# Substitutions in a minibinder against protein N-terminal glutamine amidohydrolase

The target is protein N-terminal glutamine amidohydrolase from *Cyclobacterium xiamenense*.

Target sequence: MGKETFKYVANYCEENIWQLCRHPVLAETDKRVVIVSNQAGNCSFWQQQSMPDSGPVCWDYHVVLLAFVSGEWCVYDFDSKLEFPVGLASYLECTFRPTQTTAANAPFFKVFPGDEFTRTLSSDRSHMKNAVGNWIFQPPAWDAIESDQFPGLHLNEIRDFSPKSPHRVLSLDELKAAFVQA

Starting binder: NELLDRVEEFVREVAREEGIDDPEIEQQPYPPKPGQRPAFVFILRSGDREYLLVVILLKNGEFLPFLERLN

Co-folded model of the target and the binder:
Amino acid sequence: MGKETFKYVANYCEENIWQLCRHPVLAETDKRVVIVSNQAGNCSFWQQQSMPDSGPVCWDYHVVLLAFVSGEWCVYDFDSKLEFPVGLASYLECTFRPTQTTAANAPFFKVFPGDEFTRTLSSDRSHMKNAVGNWIFQPPAWDAIESDQFPGLHLNEIRDFSPKSPHRVLSLDELKAAFVQA
Amino acid sequence: NELLDRVEEFVREVAREEGIDDPEIEQQPYPPKPGQRPAFVFILRSGDREYLLVVILLKNGEFLPFLERLN
Repeated sequence: MGKETFKYVANYCEENIWQLCRHPVLAETDKRVVIVSNQAGNCSFWQQQSMPDSGPVCWDYHVVLLAFVSGEWCVYDFDSKLEFPVGLASYLECTFRPTQTTAANAPFFKVFPGDEFTRTLSSDRSHMKNAVGNWIFQPPAWDAIESDQFPGLHLNEIRDFSPKSPHRVLSLDELKAAFVQA
Repeated sequence: NELLDRVEEFVREVAREEGIDDPEIEQQPYPPKPGQRPAFVFILRSGDREYLLVVILLKNGEFLPFLERLN
């Protein structure tokens, strides 16, 4: 089942992943939602579709799905040139280059259980409106994601990688240790 | 365009620092991508060598270069 069979709206990566988490094909699959960013909001990714050549792009934040498929953790990244899904070890090796990163662009990770993310995510899409109140980018046709759960996951909080964040932040090495080969 | 002039100056500085003599510099089209930092993409040619140079404009106004030999 290819990438094109899933719900996707450009610029709404967390909502695309929220929809993927709920897809019947992955209903019985152990899942994690991963927010990728850093304190500076300048996180470099290689092998991205928007870059036609071999160079990187730089996201302010990006959201991918980790799922335990066929005995290993695999990554669903809608914006990657890599397979959908691709094994986690291969994804990390191809997507991030520690020898070409500094504090300015190194990746850091927040990991949430898939069921917690789907049940408790709220986003009012305020980050996608300009100062006049108009949409910067056309929102998805589905309703804005709301949850009445306490405590819940709010997009503007989970995408904030400053020291004030209450969420556990993993380095690349810590992510590998947690999910790549016990 | 003041920003583009700064980027072009930076590209030549990177070339000098990397020992790329008298480069022919060709900017590639790279449209803005939402949620991403502005990027500027160049092919540098010097003799029979070609390089890809991606320049990222960071939030603090600094440029971050990524240079790769293509051949």

Every structure and outcome here is a computer prediction, not a laboratory measurement.

## I56R

Q: What does I56R do to the starting binder?

A: It is expected to make a much weaker binder. Ile56, on the third strand, rests against target Cys58, and with arginine no reliable complex is predicted. A long, charged side chain probably suits this nonpolar contact poorly.

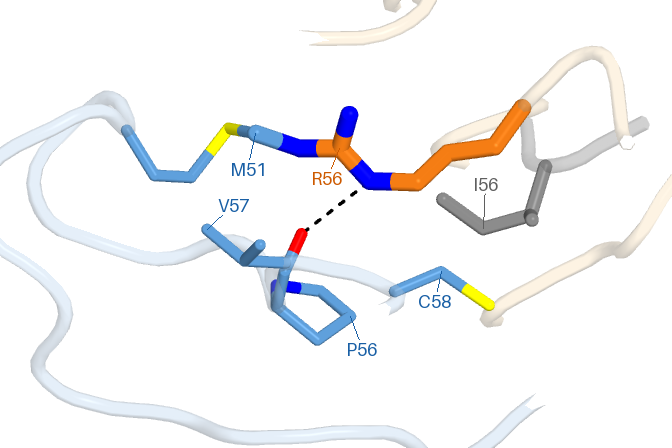
I56R near target Met51, Pro56, Val57 and Cys58, with the old side chain gray, the new one orange and target residues blue. Only one of the repeated predictions is pictured each time, with dashes for its possible hydrogen bonds; a bond that most other predictions lack is treated as absent in the text.

## L58N

Q: What happens with L58N, on the same strand?

A: A much weaker binder is expected. Leucine lies against target Asn42, which asparagine only grazes, and binder Leu64 loses target Asn105. Leucine's nonpolar bulk seems useful even beside a polar partner.

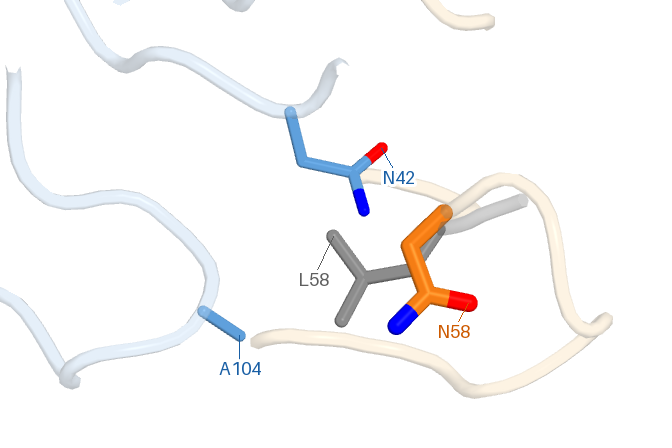
L58N with target Asn42 and Ala104.

## G35Y + V54F

Q: How does G35Y + V54F fare?

A: The variant is expected to bind far more weakly. Loop residue Gly35 forms a backbone hydrogen bond with target Asp60, while strand residue Val54 touches target Met51 and Pro56. No dependable pose emerges, and either new ring could cause crowding.

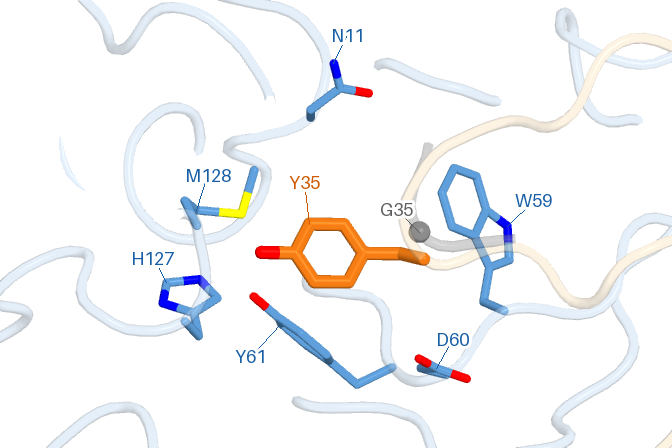
G35Y with target Asn11, Trp59, Asp60, Tyr61, His127 and Met128.

## Q36R

Q: What follows from Q36R in the binder's loop?

A: Expect a much weaker binder. Like glutamine, arginine hydrogen-bonds to target Ser50 and touches Val57 and Trp59, but it misses Cys58. Other binder residues lose target Ser50, Asn11 and Met51 while gaining Ile136 and Gln100, suggesting that arginine unsettles the surrounding fit.

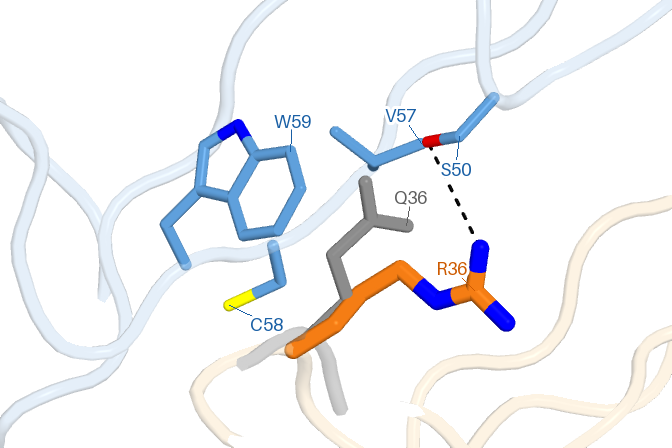
Q36R with target Ser50, Val57, Cys58 and Trp59.

## Q36M + L58A

Q: What about Q36M + L58A?

A: This pair is expected to be a weaker binder. Methionine keeps glutamine's packing but lacks its hydrogen bond to target Ser50, and alanine hardly reaches target Asn42. Either loss could matter.

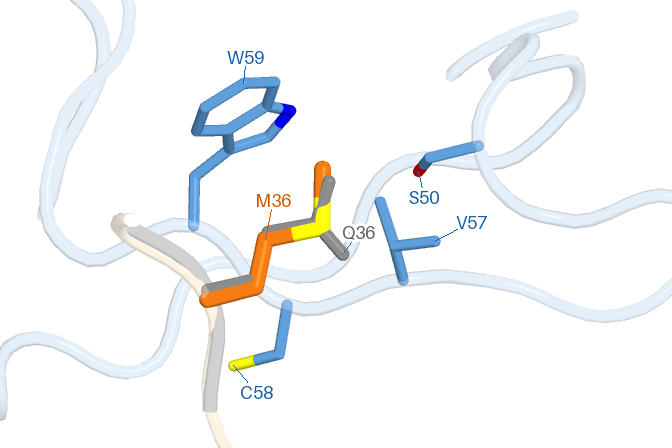
Q36M with target Ser50, Val57, Cys58 and Trp59.

## Y30W + P34M

Q: How does the loop take Y30W + P34M?

A: A weaker binder is predicted. Trp30 keeps target Met51, trades Pro52 for Val57 and hydrogen-bonds to the Ser50 backbone. Met34 adds target Met128, Ile136 and a backbone hydrogen bond to Asn11. Losing proline's rigidity might offset these gains, but the contacts give no clear explanation.

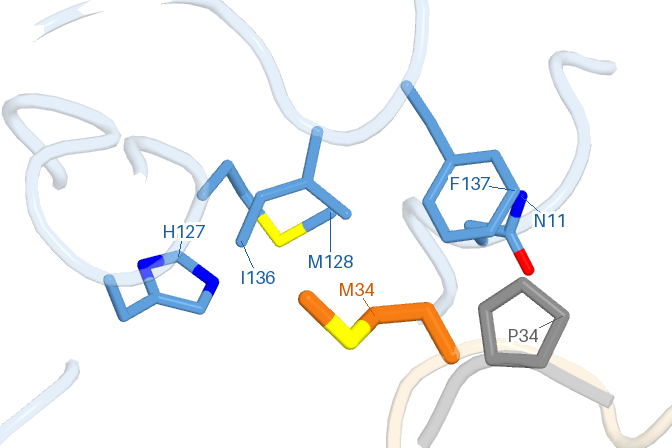
P34M with target Asn11, His127, Met128, Ile136 and Phe137.

## E8R + P32A + V41P

Q: What comes of E8R + P32A + V41P?

A: The result is expected to be a stronger binder and becomes the parent, the design that further substitutions build on. Helix position 8 and loop position 32 have no steady target contact, and Pro41, on the second strand, touches target Met51 as valine did.

Binder Gln28, Tyr30 and Lys33 gain target Asp53, Val57 and Trp59 respectively, while binder Val54 loses target Met51. The loop may settle better, though no single substitution can be credited.

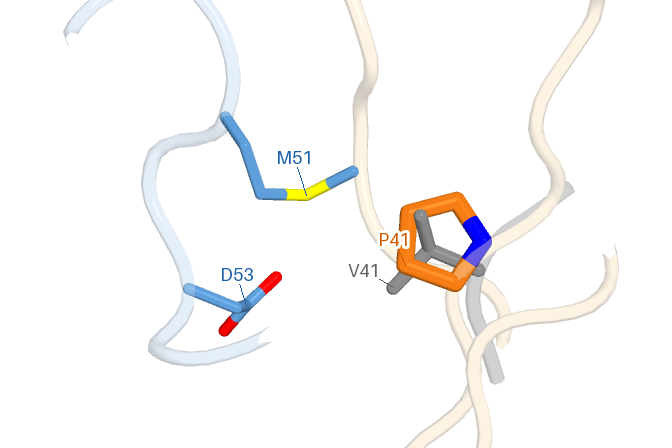
V41P with target Met51 and Asp53.

## Q36R + F66Y

Q: How does this parent respond to Q36R + F66Y?

A: It is expected to become a much weaker binder, with no reliable pose. Phe66, on the fourth strand, normally lies against target Trp46 and Pro56. Q36R was already unfavorable alone, so the effect of tyrosine's hydroxyl is unclear.

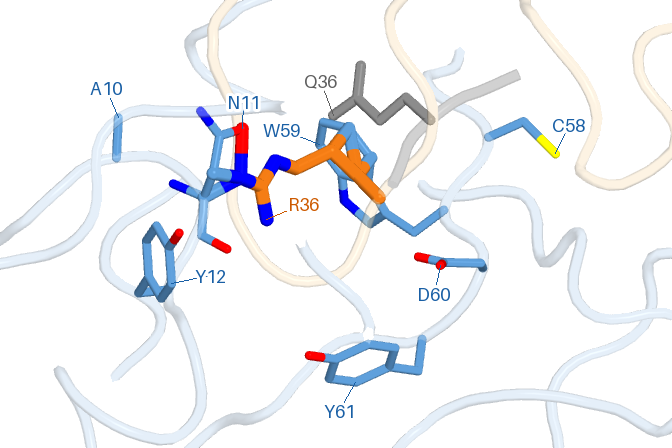
Q36R with target Ala10, Asn11, Tyr12, Cys58, Trp59, Asp60 and Tyr61.

## K33Y + P34L

Q: What is the effect of K33Y + P34L?

A: Predicted binding is far weaker, and the binder cannot be placed confidently. In the parent, Lys33 touches target Ser50 and Trp59 and forms a salt bridge with Asp79, while Pro34 meets target Asn11 and Phe137. Losing the charge, the loop's stiffness or both may be responsible.

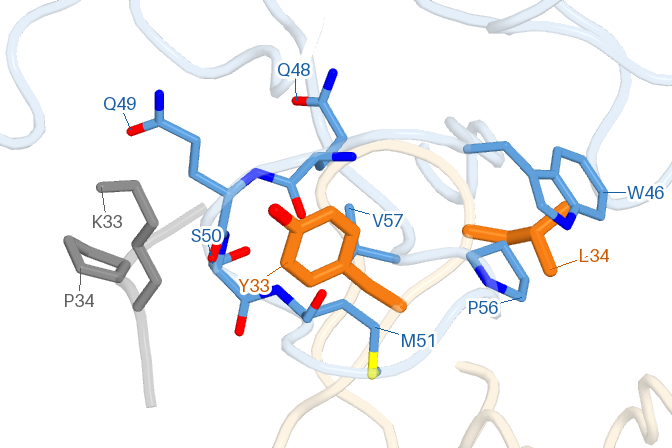
K33Y + P34L laid onto the parent's pose, with target Trp46, Gln48, Gln49, Ser50, Met51, Pro56 and Val57.

## P31E

Q: And P31E, in the same loop?

A: This is expected to be a stronger binder, and it becomes the parent. Proline touches target Pro52, whereas glutamate has no steady partner. The contacts do not explain the gain, though a freer backbone might help neighboring residues settle.

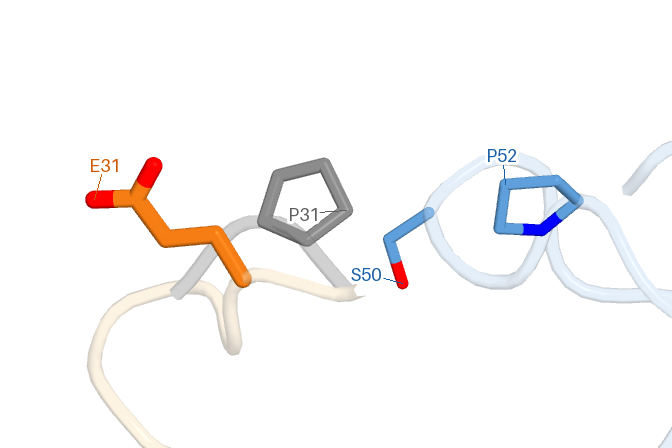
P31E with target Ser50 and Pro52.

## R37I + F66L + E68A

Q: Where does R37I + F66L + E68A lead?

A: To a design expected to be a much weaker binder. The pose shifts, and all three positions lose their target partners: Arg37's backbone bond with Cys58, Phe66's packing on Trp46 and Pro56, and Glu68's hydrogen bond to Ser54. Their separate costs are unknown.

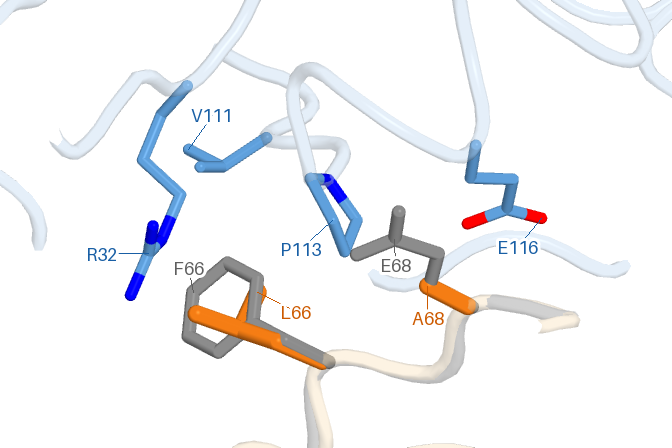
F66L + E68A, with the parent laid onto the variant's pose, near target Arg32, Val111, Pro113 and Glu116.

## F66K

Q: What does F66K do by itself?

A: It yields what is expected to be a much weaker binder, with no trustworthy pose. Flexible, charged lysine probably cannot replace a flat, nonpolar ring against target Trp46 and Pro56.

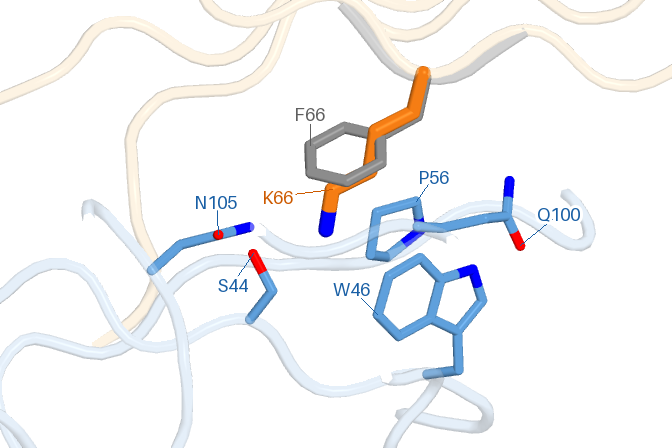
F66K laid onto the parent's pose, with target Ser44, Trp46, Pro56, Gln100 and Asn105.

## Q36E + P41T + L70Q

Q: How does Q36E + P41T + L70Q compare with the parent?

A: It is expected to bind much more weakly. Glu36 retains glutamine's contacts, Thr41 only brushes target Met51 and Asp53, and position 70 still just skims target Ser54. Binder Val54 regains target Met51, but binder Lys33 loses the parent's hydrogen bond to target Tyr8. The added charge or looser packing could contribute.

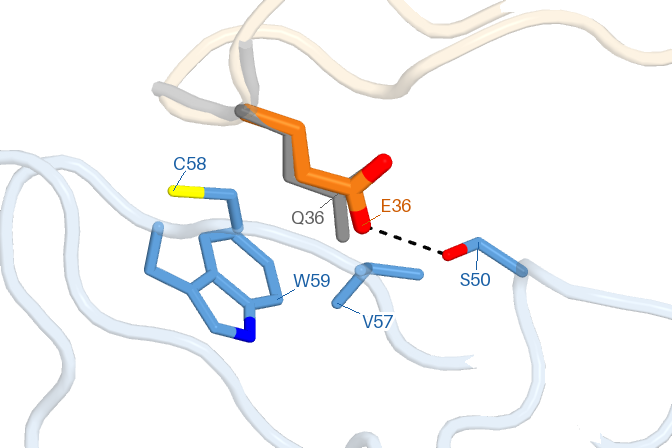
Q36E with target Ser50, Val57, Cys58 and Trp59.

## K33Q + L52F

Q: What results from K33Q + L52F?

A: A weaker binder is expected. Neutral Gln33 keeps target Trp59 but loses Tyr8, Ser50 and the Asp79 salt bridge. On the third strand, Phe52 keeps target Asp53 and exchanges Ser54 for Met51 and Gly55. A new salt bridge from binder Glu68 to target Arg97 apparently does not compensate.

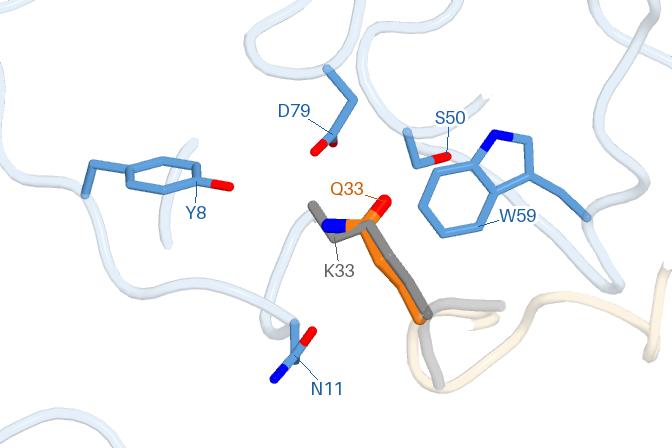
K33Q with target Tyr8, Asn11, Ser50, Trp59 and Asp79.

## Q36Y

Q: How does Q36Y turn out?

A: The expectation is a much weaker binder, lacking a credible pose. Given the arginine, methionine and glutamate variants too, the site by target Ser50, Val57 and Trp59 seems to prefer glutamine's slim shape and neutral amide.

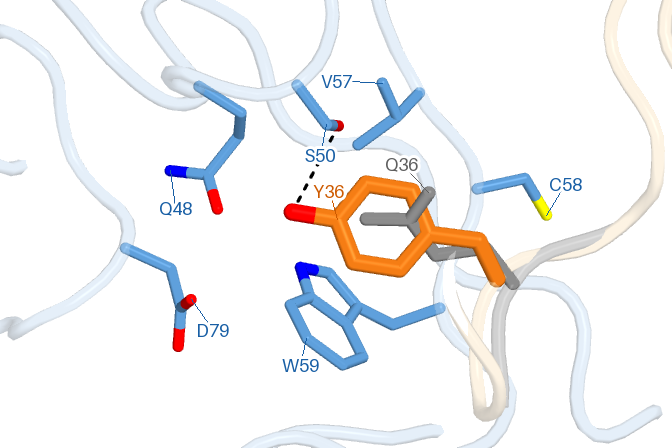
Q36Y with target Gln48, Ser50, Val57, Cys58, Trp59 and Asp79.

## Y30W

Q: What does Y30W do alone?

A: It is expected to give a weaker binder. Tryptophan keeps target Met51 and Val57 but replaces tyrosine's packing on Ser50 with a hydrogen bond to its backbone. The ring's fit may count for more than that bond.

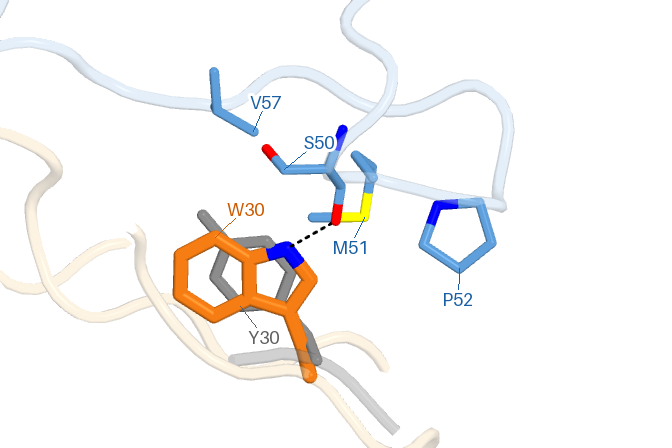
Y30W with target Ser50, Met51, Pro52 and Val57.

## F10V + P38E

Q: What happens with F10V + P38E?

A: The design is expected to be a stronger binder and becomes the parent. Neither helix position 10 nor loop position 38 steadily touches the target. However, binder Arg37 gains hydrogen bonds to target Asn42 and the Gly41 backbone, while binder Lys59 loses target Gly41. Removing the adjacent proline may free Arg37, though neither substitution is tested alone.

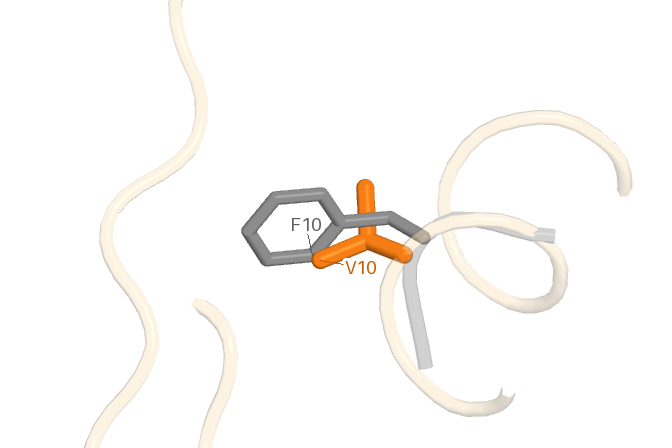
F10V, with no target residue close enough to be drawn.

## Y30H + L52F

Q: How does Y30H + L52F fare?

A: This variant is expected to be a weaker binder. His30 hydrogen-bonds to the target's Ser50 backbone but loses Val57. Phe52 again trades target Ser54 for Met51 and Gly55, and binder Gln28 loses target Asp53. Either ring could be the poorer fit.

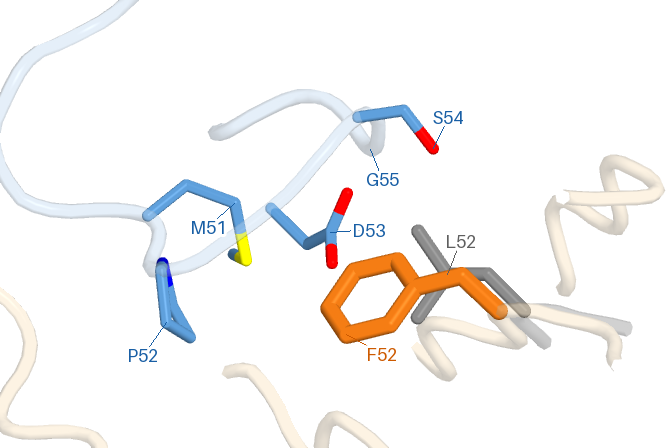
L52F with target Met51, Pro52, Asp53, Ser54 and Gly55.

## The final design

The best design comes from the F10V + P38E step and carries E8R + F10V + P31E + P32A + P38E + V41P. It has a confidently predicted interface and is expected to be a much stronger binder than the start.

Final binder: NELLDRVREVVREVAREEGIDDPEIEQQPYEAKPGQREAFPFILRSGDREYLLVVILLKNGEFLPFLERLN

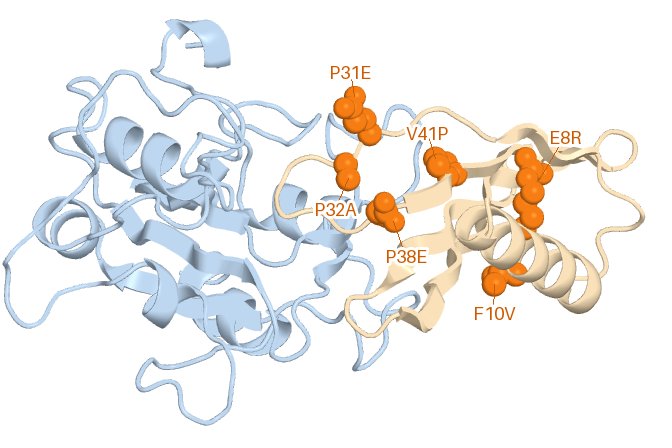
The whole final complex, with the target pale blue, the binder pale orange and side chains that differ from the start as orange spheres.

## What this target wants

In the binder's loop, the predictions favor tyrosine at 30 against target Ser50, Met51 and Val57, a positive lysine at 33 for target Asp79 and Tyr8, and a neutral glutamine at 36 bonding to target Ser50. They also retain Pro34 against target Asn11 and Phe137, Gly35 bonding to target Asp60, and Arg37 bonding to target Gly41, Asn42 and Cys58.

On the strands, they favor nonpolar side chains: Ile56 on target Cys58, Leu58 on target Asn42, and Phe66 on target Trp46 and Pro56. Binder Pro41, Leu52, Val54 and Glu68 also meet the target's stretch from Met51 to Pro56, though none is tested alone.

The predictions argue against positive charges at binder positions 56 and 66, smaller residues at 58, and replacing Tyr30 or Gln36. The favorable steps mostly change positions with no steady target contact afterward, and each removes a loop proline at 31, 32 or 38, which may help the contacting residues settle.